Substitutions in an antibody Fv designed against a Chloroflexota response regulator

The target was a response regulator transcription factor from Chloroflexota, with the sequence: MARAEAVLRRVKGKVQQVLTRGAITLNETTGAVTVDDEPVALSQAQMALLATFMRHPNQVLTREQLISLTFSNDFEGFDRAIDSQIARLRKQINRDGREPIQTVYGAGYRFVSEDA

The starting Fv, numbered sequentially along each chain, was: VH: EVQLQQSGPELVQPGASVKISCKTSGYSLDDDGMHWVKQSHGKSLEWIGGIDLIKGEISYKQSFKDKATLTVDKSSSTAYMELNSLTSEDSAVYYCATIDDGYWGQGTLVTVSA VL: DILLTQSPAILSVSPGERVSFSCRASQSVKIILHWFQQRINGSPRLLIEYTKFLASGIPSRFSGSGSGTDFTLTINSVESEDIADYYCQQSYSAVETFGSGTKLEIK

Modelled complex:
Amino acid sequence: MARAEAVLRRVKGKVQQVLTRGAITLNETTGAVTVDDEPVALSQAQMALLATFMRHPNQVLTREQLISLTFSNDFEGFDRAIDSQIARLRKQINRDGREPIQTVYGAGYRFVSEDA
Amino acid sequence: EVQLQQSGPELVQPGASVKISCKTSGYSLDDDGMHWVKQSHGKSLEWIGGIDLIKGEISYKQSFKDKATLTVDKSSSTAYMELNSLTSEDSAVYYCATIDDGYWGQGTLVTVSA
Amino acid sequence: DILLTQSPAILSVSPGERVSFSCRASQSVKIILHWFQQRINGSPRLLIEYTKFLASGIPSRFSGSGSGTDFTLTINSVESEDIADYYCQQSYSAVETFGSGTKLEIK
Repeated sequence: MARAEAVLRRVKGKVQQVLTRGAITLNETTGAVTVDDEPVALSQAQMALLATFMRHPNQVLTREQLISLTFSNDFEGFDRAIDSQIARLRKQINRDGREPIQTVYGAGYRFVSEDA
Repeated sequence: EVQLQQSGPELVQPGASVKISCKTSGYSLDDDGMHWVKQSHGKSLEWIGGIDLIKGEISYKQSFKDKATLTVDKSSSTAYMELNSLTSEDSAVYYCATIDDGYWGQGTLVTVSA
Repeated sequence: DILLTQSPAILSVSPGERVSFSCRASQSVKIILHWFQQRINGSPRLLIEYTKFLASGIPSRFSGSGSGTDFTLTINSVESEDIADYYCQQSYSAVETFGSGTKLEIK
């Protein structure tokens, strides 16, 4: 019983998770996002992209990797929208002197974090 | 706070042209784009075309390639659609919309007199 | 062009009922399927993007599901403010298309 329950918890159970990278805090369960402790309003798609970036700090992610990690599908046509979604996400999380999502020209995007 | 303000209604003669404006405020076009949609009275929505300003691409539905011309003036944050050679079948409400944010203009009624 | 077929054309339900809207694509659009609401005399309003992600400010009674060619929008407890036309739209192709729409009526 106890061993089976522990295995099921590792496979099934997700405890409420809060991700923090620098000034950005994301509660994956509630969808609450703050930057410098101030709430920001994101769509569910933008929040999912932010969570993907925060789980892969300092890693260059291609557009295909962002789609696959965020939407769980390999998708050829989504690259027409991904740049726009990232631009909108940047508008919500960028502050003077801090731009955590960087374009890596010819490769994709990187979330820069000193915490990683 | 984000607003897409379209130009007012048009009553025009067959064969004329009309240019509809869509001015954005509280939102920058530079990082997105604009697409346009036709809705004839009592009918579904019909995609006309769009400008993707990130990739610098313009796409049209085939049936509108010779009917519509889409442009953007970035300095005024205004998108435009020109419809040429109007017929009664072009009478409709025309909307502008941001592609992925779901912000829509109020619509512009175009009536082509019989 | 990718044809989106919505059924039925009209749904008539009582307040508090669960309702589902169907959208079928003529070829796979993967998950790149969006849902819009249009109230009478109003502009379209984005409800759901990429099959299942709620747009900002949309109530949780709305949900979406599907993949490939078959998609569903669900309202789990219909309210009177939900009287509207509902459209699906795909942006998988460079040429985007809308479905024919389903009108929701409240008895």

Nothing was measured in the laboratory; all structures and effects were computed predictions.

(1) The first mutant combined VH G33A with VL K30G. Gly33 had no lasting contact with the target, and Lys30 only grazed target Asp74. Predicted binding was improved, and the mutant became the incumbent. Neither new residue engaged the target, but VL Ile32 gained packing against target Gly77 and VL Tyr50 a hydrogen bond to target Gln85. The benefit may therefore have been indirect, and could not be assigned to either substitution.

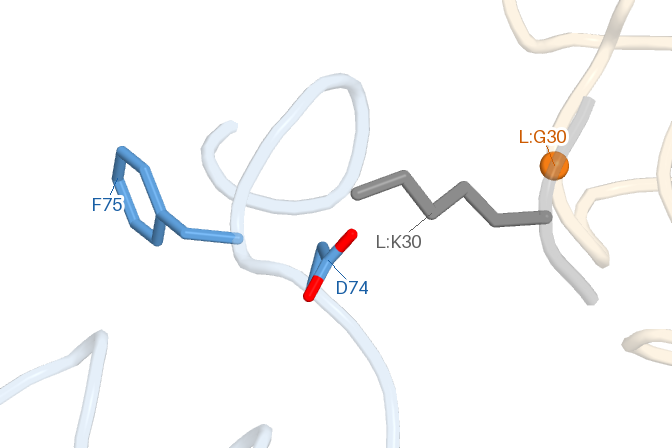
VL K30G near target Asp74 and Phe75, with the old side chain in gray, the new one in orange and target residues in blue. These views use one predicted model apiece and draw its polar contacts as dashes; some don't hold up in repeat predictions, and the text doesn't count them.

(2) VH K55F was paired with VL I31M. Lys55, in CDR-H2, brushed target Arg80 and Asp83, while Ile31, in CDR-L1, rested against target Asn73 and Phe78. The predicted effect was negative. Phe55 settled against Arg80, but Met31 retained only Asn73, so lost hydrophobic contact with Phe78 was one possible cause.

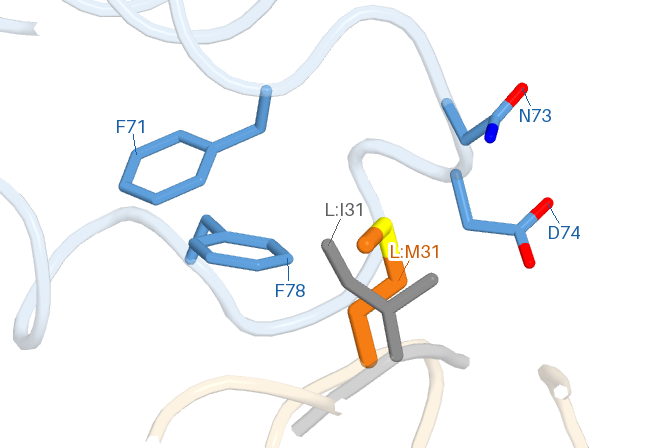
VL I31M beside target Phe71, Asn73, Asp74 and Phe78.

(3) VL S56L replaced a CDR-L2 serine that lightly touched target Ala41, Leu42 and Ser43. This substitution was expected to enhance affinity and was carried forward. Leu56 lay against Ala41, probably because a larger nonpolar side chain could cover loop surface that serine scarcely reached.

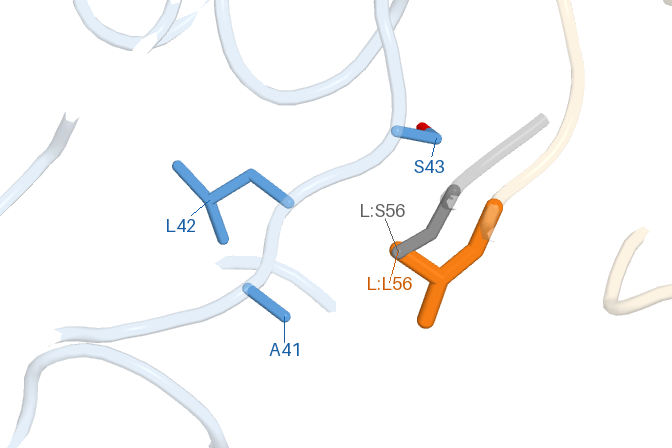
VL S56L beside target Ala41, Leu42 and Ser43.

(4) VL I31M was next made alone. In the incumbent, Ile31 sat against target Phe71 and Phe78. Predicted binding was weaker. Met31 held only Phe78, and VL Tyr50 also lost Phe71. Further away, VH Asp31 left target Lys91, and the backbone of VL Ser93 lost its hydrogen bond to target Arg80. Compact isoleucine seemed to fit this aromatic patch better than the longer, more flexible methionine.

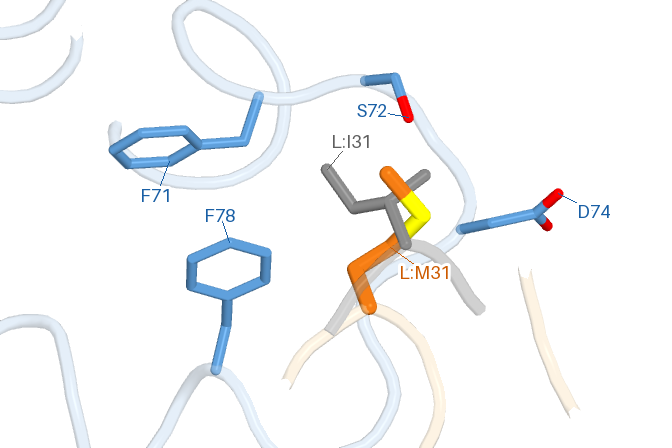
VL I31M with target Phe71, Ser72, Asp74 and Phe78.

(5) This mutant carried VH K55F and VH D100E. Lys55 skirted target Asp79, Arg80 and Asp83; Asp100, in CDR-H3, made a salt bridge and a backbone hydrogen bond with target Arg88. The pair was expected to reduce affinity. Phe55 leaned on Arg80 and Asp83, and VH Glu57 gained a salt bridge to Arg80, but Glu100 kept only its backbone bond and the VL Ser93 bond was lost. An aromatic ring may have suited this charged surface poorly, although either substitution could have been responsible.

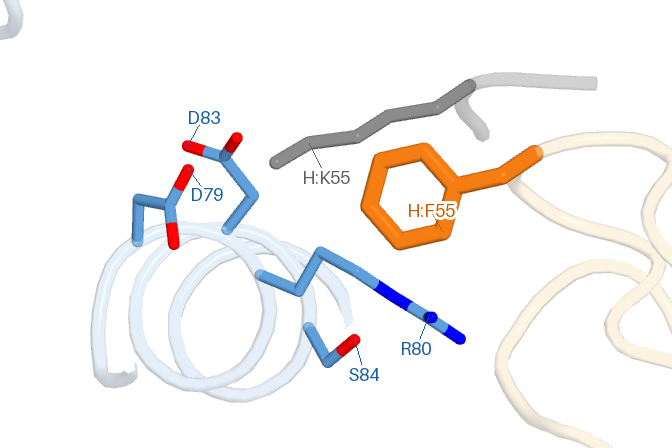
VH K55F facing target Asp79, Arg80, Asp83 and Ser84.

(6) VH I54L accompanied VL I31M. Ile54 had marginal contact with target Asp83 and Ser84, and Ile31 adjoined target Phe71 and Phe78. Predicted binding was reduced. Leu54 made no persistent contact, Met31 exchanged both rings for target Phe75, and VL Tyr92 lost target Glu76. As in mutant 4, methionine appeared unable to hold the isoleucine site.

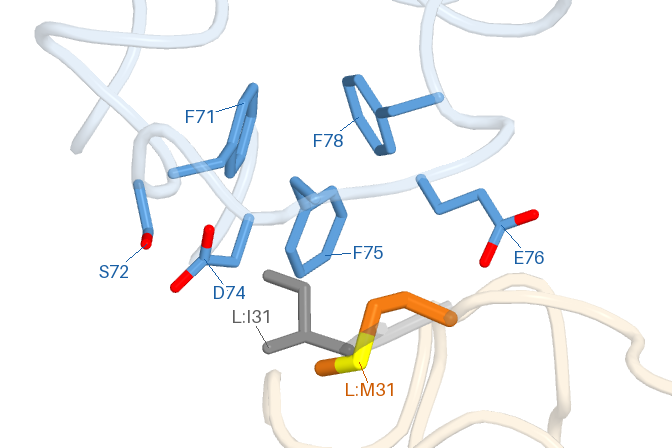
VL I31M among target Phe71, Asp74, Phe75, Glu76 and Phe78.

(7) VH D100E alone lengthened the acidic side chain that paired with target Arg88. Predicted binding was essentially unchanged, and the incumbent was retained. Glu100 only grazed Arg88 and the VL Ser93 bond disappeared, while VH Asp31 gained a salt bridge to target Lys91. That gain may have offset the losses. The result also suggested that K55F contributed to the decline in mutant 5.

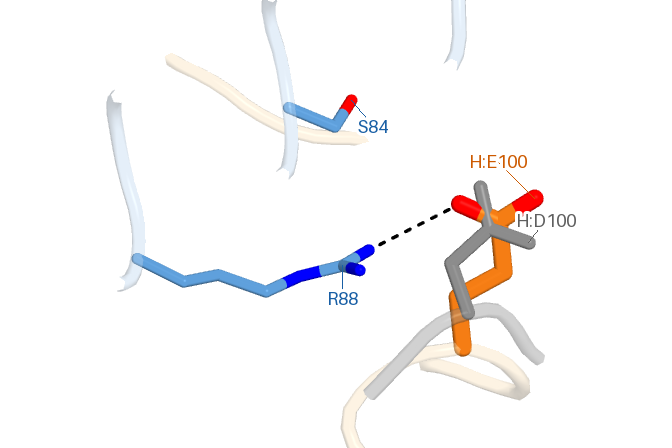
VH D100E near target Ser84 and Arg88.

(8) VH K55F and VL I31M were combined again, now in the presence of VL Leu56. Lys55 bordered target Asp79, Arg80 and Asp83, and Ile31 contacted target Phe71 and Phe78. The predicted effect was strongly negative. Phe55 and VH Glu57 both engaged Arg80, but the VL Ser93 bond was absent and Met31 merely brushed target Phe71, Asp74 and Glu76. The new Arg80 contacts apparently could not compensate for disruption of the aromatic patch.

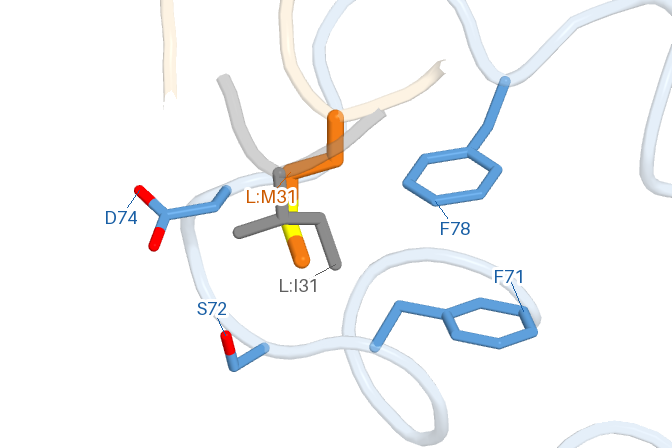
VL I31M alongside target Phe71, Ser72, Asp74 and Phe78.

(9) VH S28T and VH I54L altered two peripheral residues, Ser28 just reaching target Lys91 and Ile54 just reaching target Asp83 and Ser84. The predicted effect was neutral, so neither was kept. Thr28 and Leu54 made no lasting contacts; VH Asp31 formed a salt bridge with Lys91, and the VL Ser93 bond was lost. Both positions probably contributed too little for conservative changes to matter.

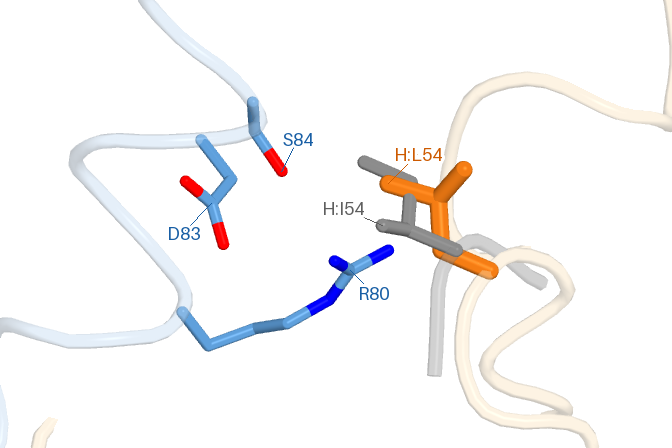
VH I54L near target Arg80, Asp83 and Ser84.

(10) VL E49Q was made together with VL K52S. Glu49, a framework residue, hydrogen-bonded to target Ser43 and lay against target Ala45, whereas Lys52 only skimmed target Gln44. Predicted binding was weaker. Gln49 touched Ser43, Ala45 and target Gln85 only faintly, and Ser52 stayed marginal. VH Lys55 moved against target Arg80, but VH Asp100 lost its backbone bond to target Arg88. Removal of the Glu49 charge was a plausible cause, though it was not tested separately.

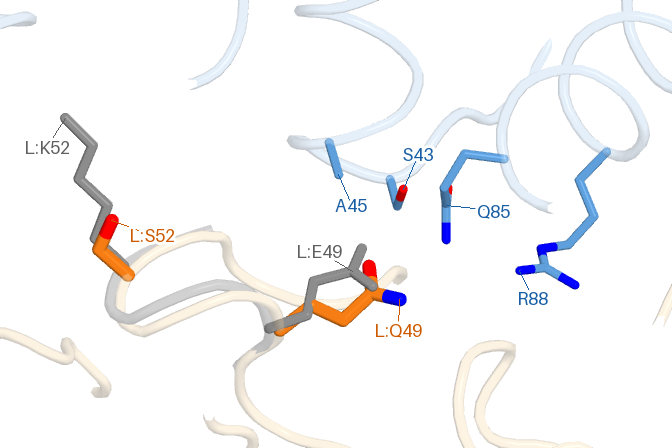
VL E49Q and K52S with target Ser43, Ala45, Gln85 and Arg88.

(11) VH I54V was joined by VL Y92H. Ile54 lay at the edge of target Asp83 and Ser84, and Tyr92, in CDR-L3, covered target Glu76 and Gly77. Predicted binding was about the same, and the incumbent stood. Val54 had no stable partner. His92 gave up the tyrosine's packing but made a backbone hydrogen bond to target Arg80 as VL Ser93 lost its own, which perhaps amounted to an even exchange.

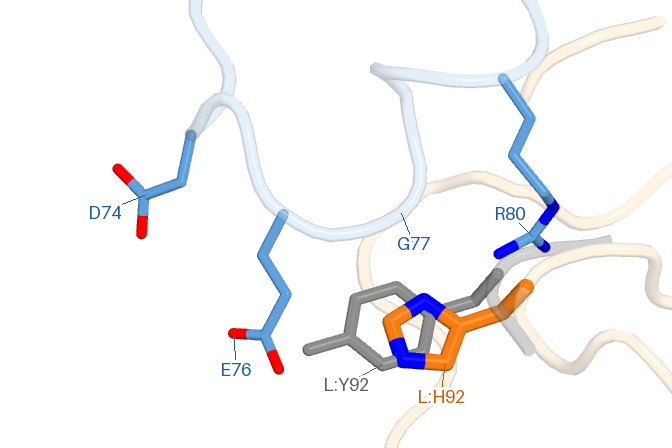
VL Y92H near target Asp74, Glu76, Gly77 and Arg80.

(12) The next mutant bore VL I32L and VL K52R. Ile32 lay over target Gly77 and Phe78, and Lys52 grazed target Gln44. Predicted binding was stronger, making this the new incumbent. Leu32 kept the same partners, and Arg52 lightly touched Gln44 and target Phe71. VL Ile31 gained a backbone hydrogen bond to target Asn73 and VL Leu56 reached target Leu42, although VH Asp31 lost its packing with target Lys91 and the VL Ser93 bond broke. VL may have become better seated, but the shares of the two substitutions were unresolved.

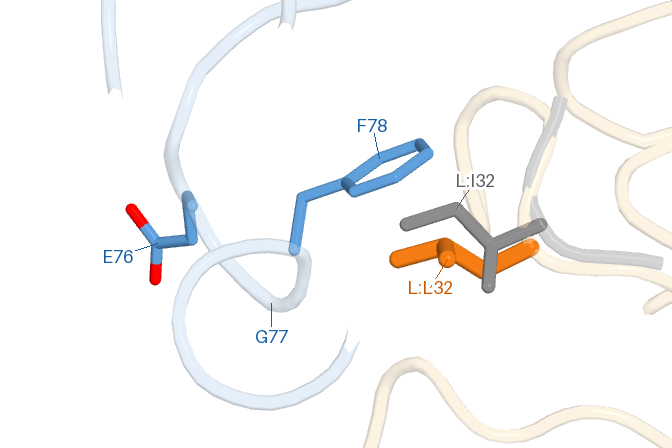
VL I32L beside target Glu76, Gly77 and Phe78.

(13) VH I54L and VH D100E were then combined. Ile54 now had no regular contact, and Asp100 held target Arg88 through a backbone hydrogen bond. The predicted effect was negligible, and the pair was not adopted. Leu54 remained disengaged and Glu100 preserved the bond, as might be expected of a main-chain interaction. VH Lys55 gained contact with target Arg80, while VL Ile31 parted from target Asn73.

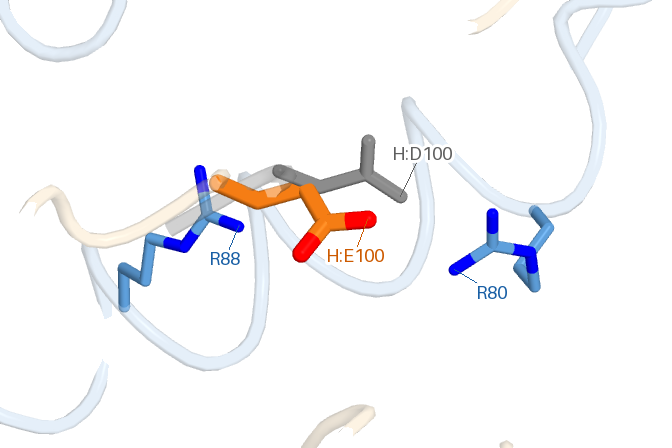
VH D100E with target Arg80 and Arg88.

(14) VL Y50R replaced a CDR-L2 tyrosine that nestled among target Ala45, Phe71, Phe78, Ala81 and Gln85 and hydrogen-bonded to Gln85. Predicted binding was greatly reduced. The mutant could not be placed reliably on the target, so its contacts were unknown. Arginine presumably removed a well-fitted ring and brought charge into a largely nonpolar pocket.

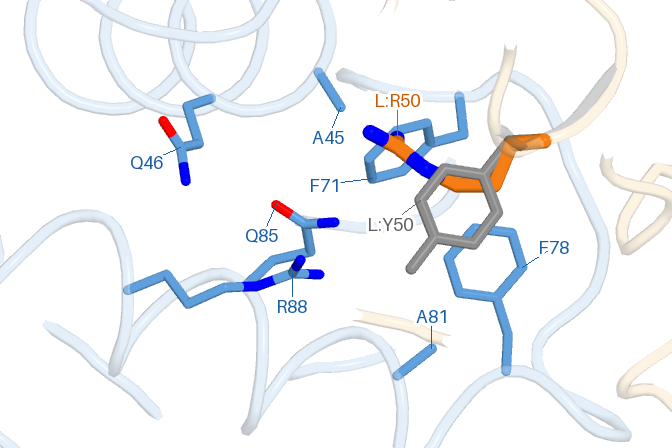
VL Y50R, laid onto the incumbent's pose, among target Ala45, Phe71, Phe78, Ala81 and Gln85.

(15) VH D100E was paired with VL I31M. Asp100 made its backbone bond to target Arg88; Ile31 fitted against target Phe71, Asn73 and Phe78, with a backbone bond to Asn73. The predicted effect was negative. Glu100 scarcely reached Arg88, Met31 contacted target Asp74 and Phe78, and VL Tyr50 again lost Phe71. Because D100E had been neutral alone, methionine was the likelier cause.

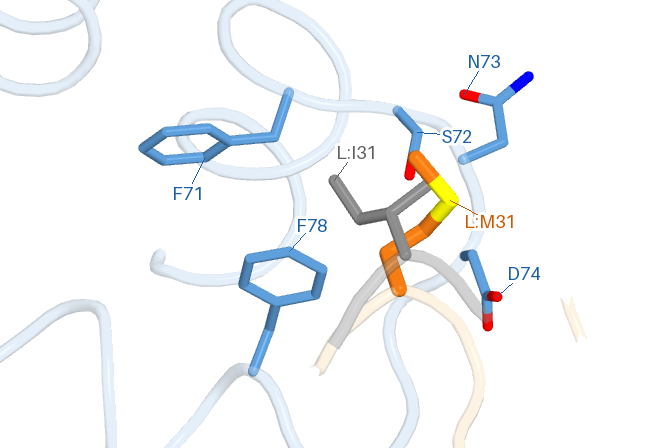
VL I31M beside target Phe71, Ser72, Asn73, Asp74 and Phe78.

(16) VL G30H and VL I31V changed adjacent CDR-L1 residues. Gly30 only brushed target Asn73, whereas Ile31 engaged Asn73, Phe71 and Phe78 of the target. Together they were expected to reduce affinity sharply. His30 lay against target Glu76, which VL Tyr92 lost, and Val31 had only a glancing contact with target Asp74. Valine may have been too short for the aromatic patch, or histidine may have displaced the loop.

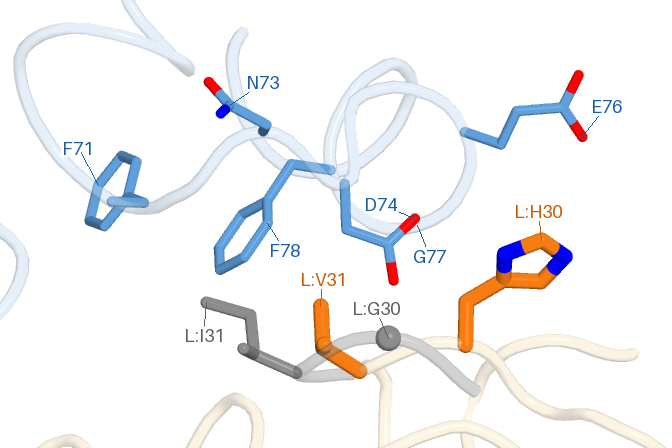
VL I31V and G30H with target Phe71, Asn73, Asp74, Glu76 and Phe78.

(17) VL L56S was combined with VL E96W. Leu56 covered target Ala41 and Leu42, while Glu96, in CDR-L3, had no consistent contact. Predicted binding was weaker. Ser56 only skimmed the target loop, Trp96 found no partner, and VL Ile31 lost its backbone bond to target Asn73. The decline agreed with the benefit of leucine in mutant 3, although an indirect cost of tryptophan could not be excluded.

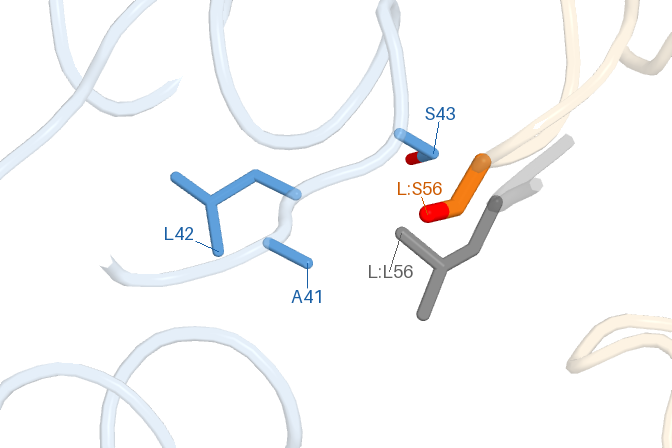
VL L56S near target Ala41, Leu42 and Ser43.

The best design overall was mutant 12, carrying VH G33A and VL K30G, I32L, K52R and S56L. Its interface was modelled with confidence, and its predicted binding was much stronger than that of the starting Fv. Its sequence was: VH: EVQLQQSGPELVQPGASVKISCKTSGYSLDDDAMHWVKQSHGKSLEWIGGIDLIKGEISYKQSFKDKATLTVDKSSSTAYMELNSLTSEDSAVYYCATIDDGYWGQGTLVTVSA VL: DILLTQSPAILSVSPGERVSFSCRASQSVGILLHWFQQRINGSPRLLIEYTRFLALGIPSRFSGSGSGTDFTLTINSVESEDIADYYCQQSYSAVETFGSGTKLEIK

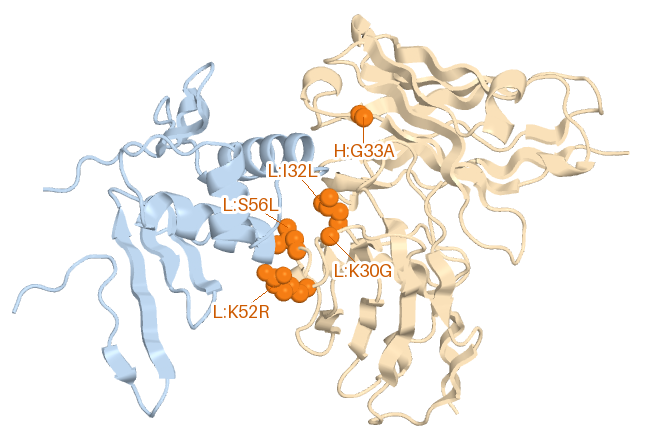
The final complex, with the target in pale blue, the Fv in pale orange and side chains differing from the start as orange spheres.

The predictions favored a nonpolar VL surface fitted around target Phe71 and Phe78. Its core was tyrosine at VL 50, whose ring sat between these residues while it hydrogen-bonded to target Gln85, and isoleucine at VL 31, supported by VL Leu32 and Phe53. VL Leu54 added backbone hydrogen bonds with target Gln44, and leucine was preferred to serine at VL 56, over target Ala41 and Leu42. Acidic side chains met the target's basic residues in the final model, VL Glu49 and VH Asp101 pairing with Arg88 and VH Asp31 with Lys91, though their individual contributions were not isolated.

The modest changes tried at VH 28, 54 and 100 and VL 92 were tolerated without predicted gain. The predictions weighed most clearly against arginine at VL 50 and methionine at VL 31. Phenylalanine at VH 55, histidine at VL 30, valine at VL 31, glutamine at VL 49, serine at VL 52 and tryptophan at VL 96 were also disfavored, but only on the evidence of double mutants.